An arginine stood out at one edge of the site, which was otherwise a largely hydrophobic helical surface with scattered polar residues. The target was a putative LysR-like transcriptional regulator from Gammaproteobacteria, possibly a single domain of it.

Target sequence: MMKIEPSILPSLAWFALIVRAGSFSRAASEMGITRAALSQNLKSLEERLNTKLIYRTTRNMSLTEEGQRLYEVLVSALGQIDDALKDVGDTQLEPTGLLRINSSRVG

Starting binder, a 63-residue minibinder: SSMSEELLAELSDMADEIEEFLEEVENSPNPTEEERRKARVMLKIKEVLEKIFDVLEEIMENQ

Modelled complex:
Amino acid sequence: MMKIEPSILPSLAWFALIVRAGSFSRAASEMGITRAALSQNLKSLEERLNTKLIYRTTRNMSLTEEGQRLYEVLVSALGQIDDALKDVGDTQLEPTGLLRINSSRVG
Amino acid sequence: SSMSEELLAELSDMADEIEEFLEEVENSPNPTEEERRKARVMLKIKEVLEKIFDVLEEIMENQ
């Protein structure tokens, strides 16, 4: 039996959206999923990286040092990828920041 | 740890696919203007994926 893990780029995009939105509820609403699903995806990402990215309290969330470094790279990187993909016109970038390179179209 | 290596492998595999495309265009005797434009864009994407790879690798090593 094979376990199916989320692709790394969609998971990174979800993390970046949580940080940008400033709340899990807002990010989940923007993505059209439940807050529980979003939280589970973040937990899975943190487990795969073996580190915490976000600390949560009852009122607030904040980034760990690792979360801050990752977010800084992602805020620029995902935008550059999105811009580049629009220039090609053959690949899809979903509203959630999900990146999918369609190699059959470019090859 | 092996799950961590799988994450990095995803990014590396994407970069490798892009590199294969870039080599095909470079070796083409008569690339179209559209193929050349796509190659420039794909090179940029490859460079960005490599930056993300480096940061994730640093995070997982947890220096």

All structures and outcomes described here were computed, and none was measured in an experiment.

The binder's first helix lay against target I8, L9 and that arginine, R48, while its second ran along the target helix spanning E66 to V88. At each step, a script mutated the parent, the best design so far, and the variant was compared with it.

## Step 1: position 55

V to I at position 55 was predicted to be beneficial. Binder V55, in the second helix, packed against target L70 and V73. Isoleucine kept these contacts and also reached target R69, suggesting that its extra carbon covered more of the surface. The variant became the parent.

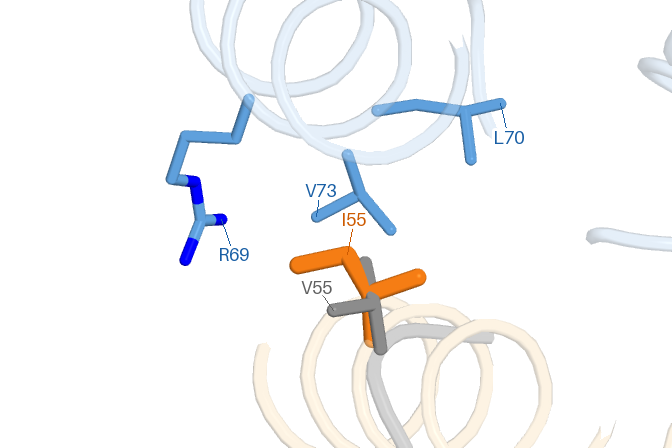
V to I at position 55 beside target R69, L70 and V73, with the old side chain gray, the new one orange and target residues blue. Only one of the repeated predictions is pictured each time, with dashes for its possible hydrogen bonds; the text goes by what most predictions agree on, which may be fewer bonds.

## Step 2: position 51

K to N at position 51 underperformed in silico and was dropped. The lysine had only grazed target V73 and Q80, and the shorter asparagine made no stable contact. The binder also shifted: its M3 and L7 left target R48, and its N-terminal end moved toward target L17, R20 and L78. The small local loss did not readily explain this movement.

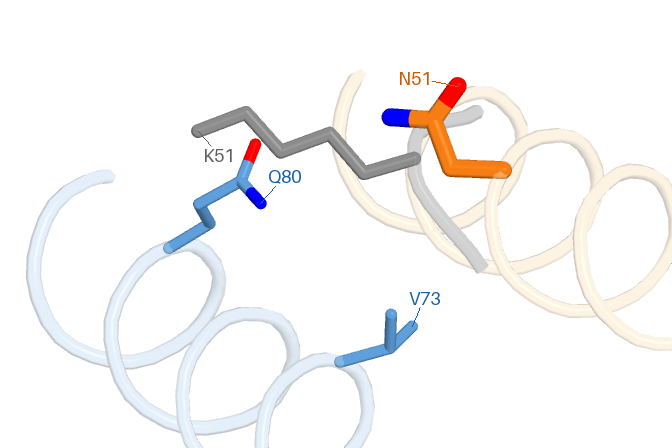
K to N at position 51, with target V73 and Q80.

## Step 3: position 58

E to D at position 58 was predicted to be neutral. Both acids formed a salt bridge with target R69, so charge appeared to matter more than length. The parent kept E58.

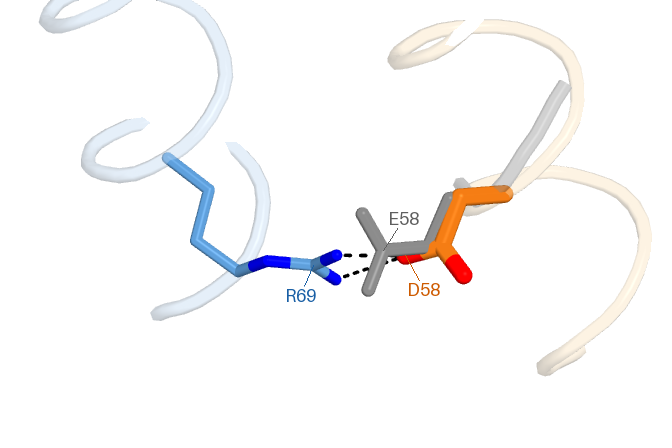
E to D at position 58, with target R69.

## Step 4: positions 17, 35, 56 and 58

E to D at position 17, E to K at position 35, L to F at position 56 and E to S at position 58 were together predicted to be severely damaging. No reliable binding pose emerged, and the set was discarded. Binder E17 and E35 had made no lasting contact, whereas L56 had packed against target L49 and L70, and E58 had paired with target R69. Crowding by phenylalanine and loss of the salt bridge were both plausible causes.

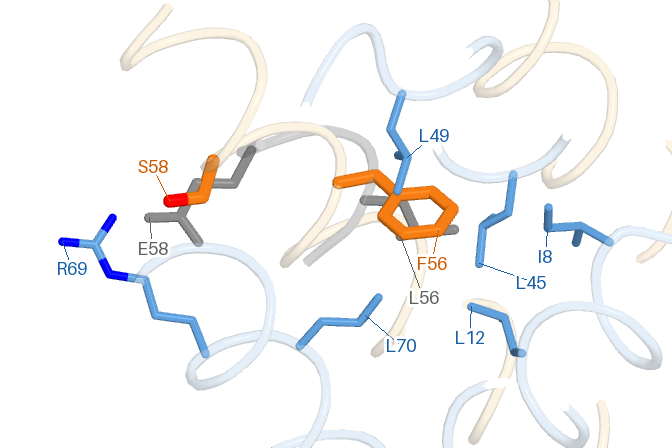
L to F at position 56 and E to S at position 58, with target I8, L12, L49, R69 and L70.

## Step 5: position 34

E to N at position 34 was predicted to be tolerated, without gain. Neither side chain engaged the target consistently, and the parent was unchanged.

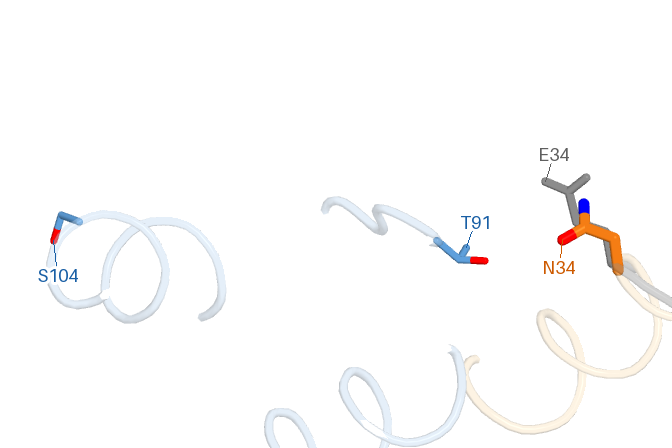
E to N at position 34, with target T91 and S104.

## Step 6: position 48

V to A at position 48 outperformed the parent in silico and was carried forward. Alanine retained valine's contacts with target A77, Q80 and I81, while binder I45 gained packing against I81. The smaller, helix-favoring residue may have let the helices settle together more comfortably.

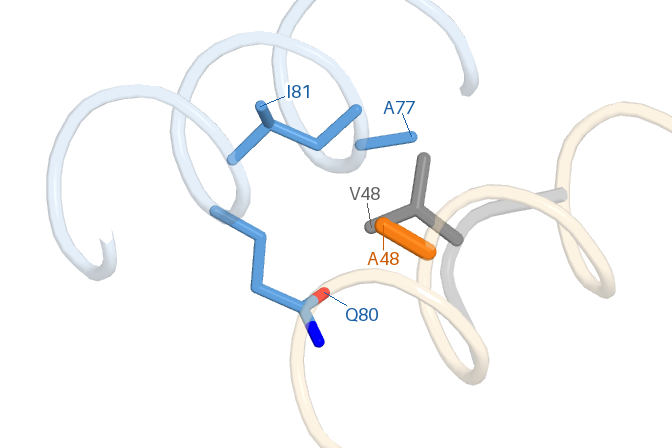
V to A at position 48, with target A77, Q80 and I81.

## Step 7: position 38

K to R at position 38 was predicted to be deleterious. The lysine had brushed target Q92 and L93. Arginine packed against L93, but the binder moved on the target, which may have outweighed the added contact. K38 stayed.

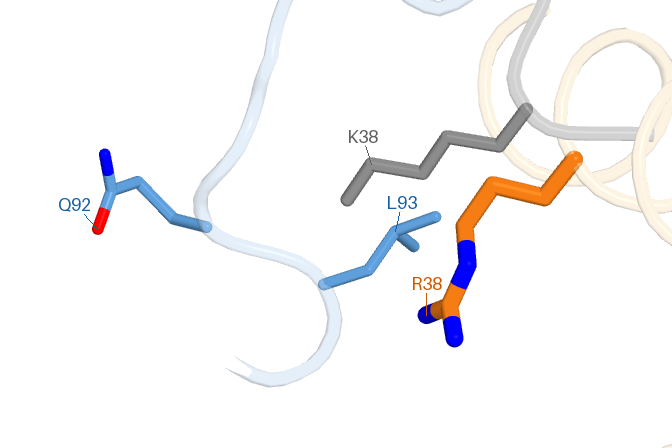
K to R at position 38, with target Q92 and L93.

## Step 8: position 51

K to Q at position 51 had a neutral predicted effect and was not adopted. In this parent, K51 hydrogen-bonded to target Q80. Glutamine preserved the bond, although binder A48 lost contact with Q80. Taken with the asparagine result, this suggested that reach mattered more than charge.

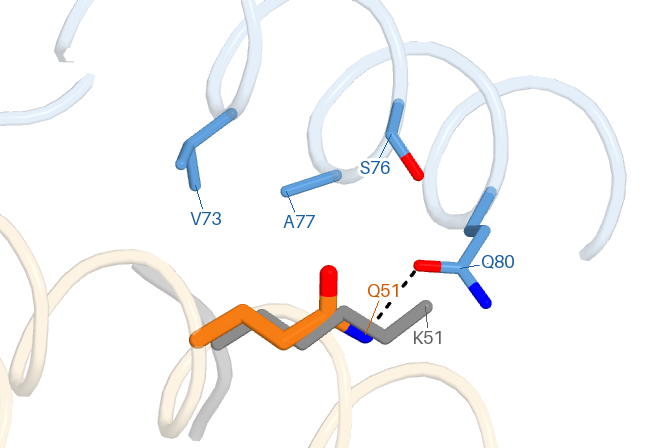
K to Q at position 51, with target V73, S76, A77 and Q80.

## Step 9: positions 52 and 59

I to Q at position 52 with I to E at position 59 was predicted to be strongly deleterious. Binder I52 had packed against target L74 and A77, and I59 against target T51, E66 and L70. The variant had no dependable pose and was rejected. Polar groups probably suited these hydrophobic contacts poorly, and target E66 may have repelled the new glutamate, but the mutations were not tested separately.

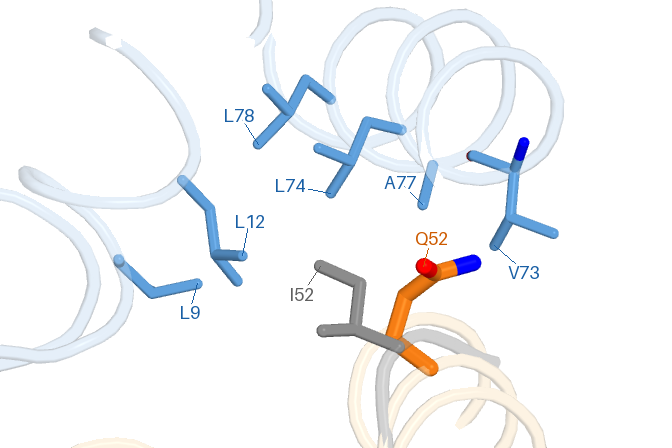
I to Q at position 52, overlaid on the parent's pose, with target L9, L12, L74 and A77.

## Step 10: positions 37 and 52

R to V at position 37 with I to A at position 52 underperformed by a wide margin in silico. The binder could not be placed with confidence, and the parent was retained. Valine could not reproduce the hydrogen bond from binder R37 to the backbone of target D87, and alanine offered little bulk against target L74 and A77. Either loss could have been responsible, although both variants lacking I52 had fared badly.

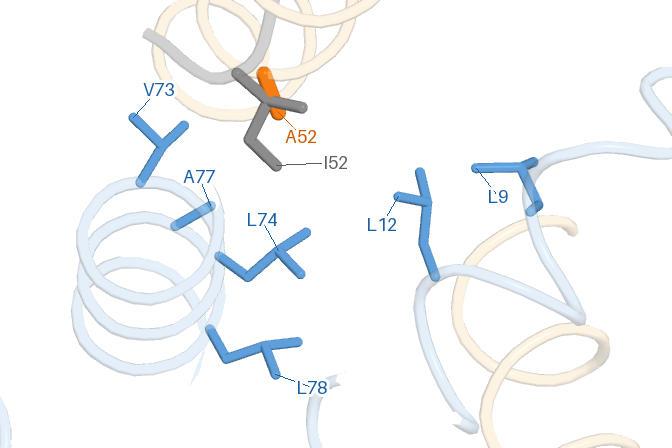
I to A at position 52, with target L9, L12, L74 and A77.

## Step 11: positions 3 and 44

M to P at position 3 with K to R at position 44 was predicted to be advantageous, and both were kept. Proline, in the N-terminal loop, packed against target R48 as methionine had. Binder K44 had only skimmed target Q80, A84 and D87, whereas R44 packed on A84, formed a salt bridge with D87 and hydrogen-bonded to Q80 through its own backbone. The contacts pointed to arginine as the likelier contributor, though it was not tested alone.

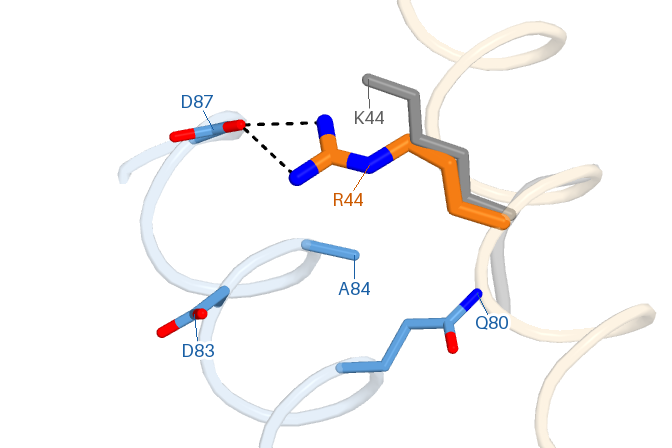
K to R at position 44, with target Q80, D83, A84 and D87.

## Step 12: positions 41 and 48

V to G at position 41 with A to Y at position 48 was predicted to be neutral and was not carried forward. Glycine gave up most of valine's packing on target A84 and V88, but binder K38 and M42 gained contact with V88. Tyrosine kept target A77 and I81 and added Q80, whose hydrogen bond to binder K51 disappeared as one to R44 formed. Gains and losses may have cancelled, and position 48 evidently could accommodate a large ring in this setting.

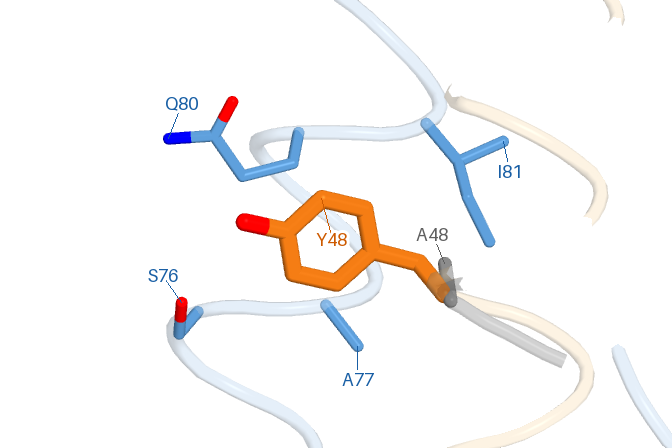
A to Y at position 48, with target S76, A77, Q80 and I81.

## Step 13: position 4

S to P at position 4 underperformed in silico and was discarded. Binder S4, at the start of the first helix, had hydrogen-bonded to the backbone of target R48. Proline, which cannot donate such a bond, lay loosely near target R20 and L78 in a displaced pose, and binder E10 lost its contacts with target S7 and I8. The serine may have helped position the helix in this parent.

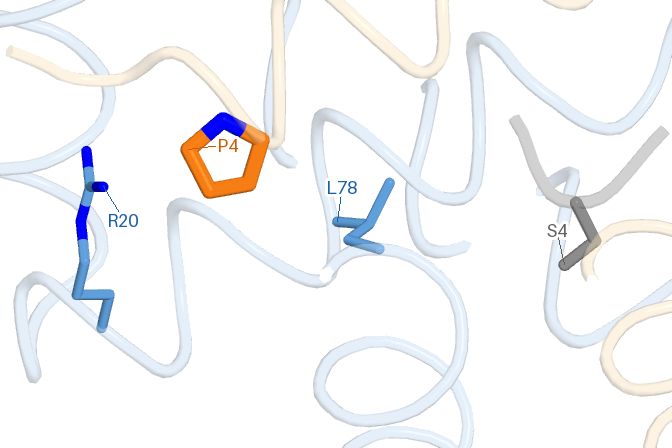
S to P at position 4, with the parent overlaid on the new pose beside target R20 and L78.

## Step 14: position 38

K to R at position 38, applied to the current parent, was predicted to be neutral. Neither residue held a persistent target contact, and lysine was retained.

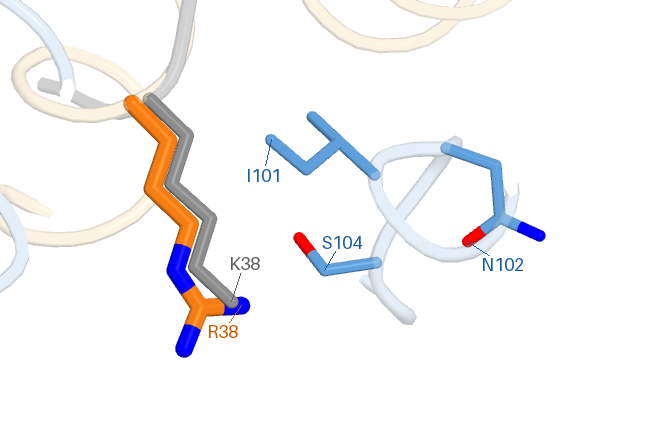
K to R at position 38, with target I101, N102 and S104.

## Step 15: positions 14 and 51

M to I at position 14 with K to G at position 51 was predicted to be damaging. Binder M14 had packed against target L9, which the shorter, branched isoleucine scarcely reached. Glycine lost the hydrogen bond to target Q80 and may also have weakened the helix. Either mutation could have contributed, and neither was kept.

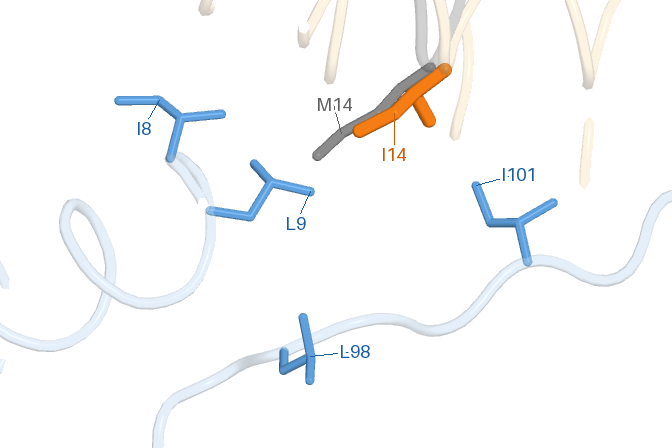
M to I at position 14, with target I8, L9, L98 and I101.

## Step 16: positions 4, 34, 41 and 60

S to P at position 4, E to R at position 34, V to A at position 41 and M to I at position 60 together outperformed the parent and replaced it in silico. Binder A41 still packed on target A84 and V88, and I60 on target L49, while position 34 remained free of stable contacts. Proline again removed the hydrogen bond to target R48. Binder E10, L56 and I59 also lost packing on target S7, L70 and E66, respectively. The contacts did not explain the gain, but proline's earlier penalty apparently depended on context or was offset.

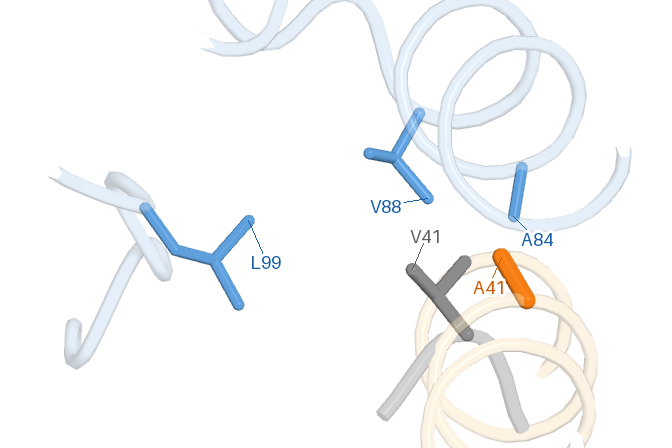
V to A at position 41, with target A84, V88 and L99.

## Step 17: positions 1, 35, 38 and 56

S to P at position 1, E to D at position 35, K to R at position 38 and L to A at position 56 were jointly predicted to be highly deleterious, and were rejected. Positions 1, 35 and 38 made at most glancing contacts before or after. Binder L56, however, had packed against target I8, L12 and L49, and alanine kept only a faint contact with L49. Binder L11 also lost target L9, although I59 regained target E66. Loss of the leucine's hydrophobic bulk was the likeliest cause, but was not isolated.

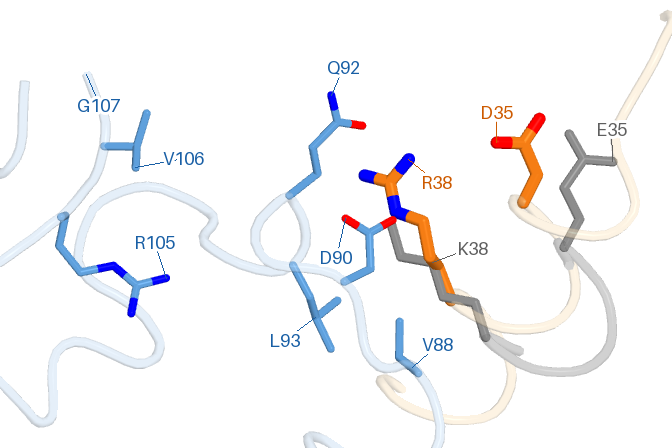
K to R at position 38 and E to D at position 35, with target V88, D90, Q92 and L93.

## Step 18: position 38

K to R at position 38 alone was predicted to be tolerated, with no advantage, so the parent stood. Both residues merely grazed target V88, which suggested that this mutation had not by itself caused the preceding decline.

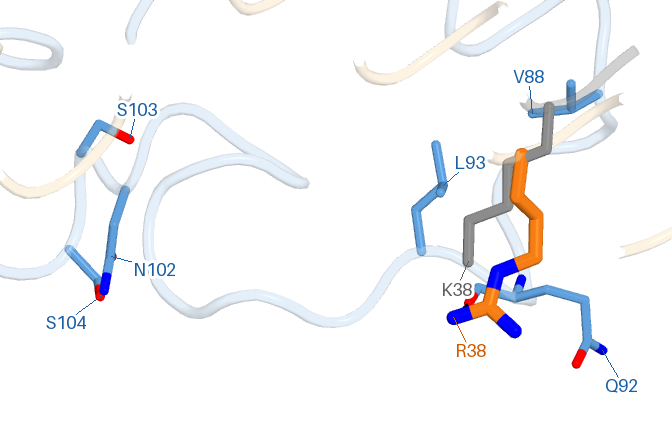
K to R at position 38, with target V88, Q92 and L93.

## The final design and the target's preferences

The best design came from step 16. It carried P3, P4, R34, A41, R44, A48, I55 and I60, had a confidently modelled interface and far outperformed the starting binder in silico.

Final binder: SSPPEELLAELSDMADEIEEFLEEVENSPNPTERERRKARAMLRIKEALEKIFDILEEIIENQ

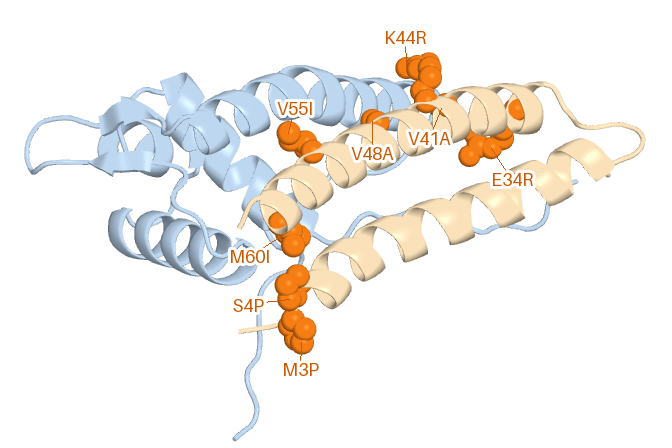
The final complex, with the target pale blue, the binder pale orange and side chains that differ from the start as orange spheres.

The predictions favored a continuous hydrophobic face on the binder's second helix. Its I52, I55, L56 and I59 covered target I8, L12, L49, L70, V73 and L74, and I45 met target I81 and L85. Alanine sufficed at positions 41 and 48, opposite target A84 and A77. On the first helix, L7, L11 and M14 covered target I8 and L9.

Along the margins, the favored designs carried arginine at position 44 for target D87, a long hydrogen-bond donor at 51 for target Q80, and acids at 10 and 58 for target R48 and R69. Arginine at position 38 brought no predicted benefit. The predictions argued against short residues at 51 and, with the caveat that these came from combined mutations, against polar residues at 52 and 59, alanine at 52 or 56, and phenylalanine at 56.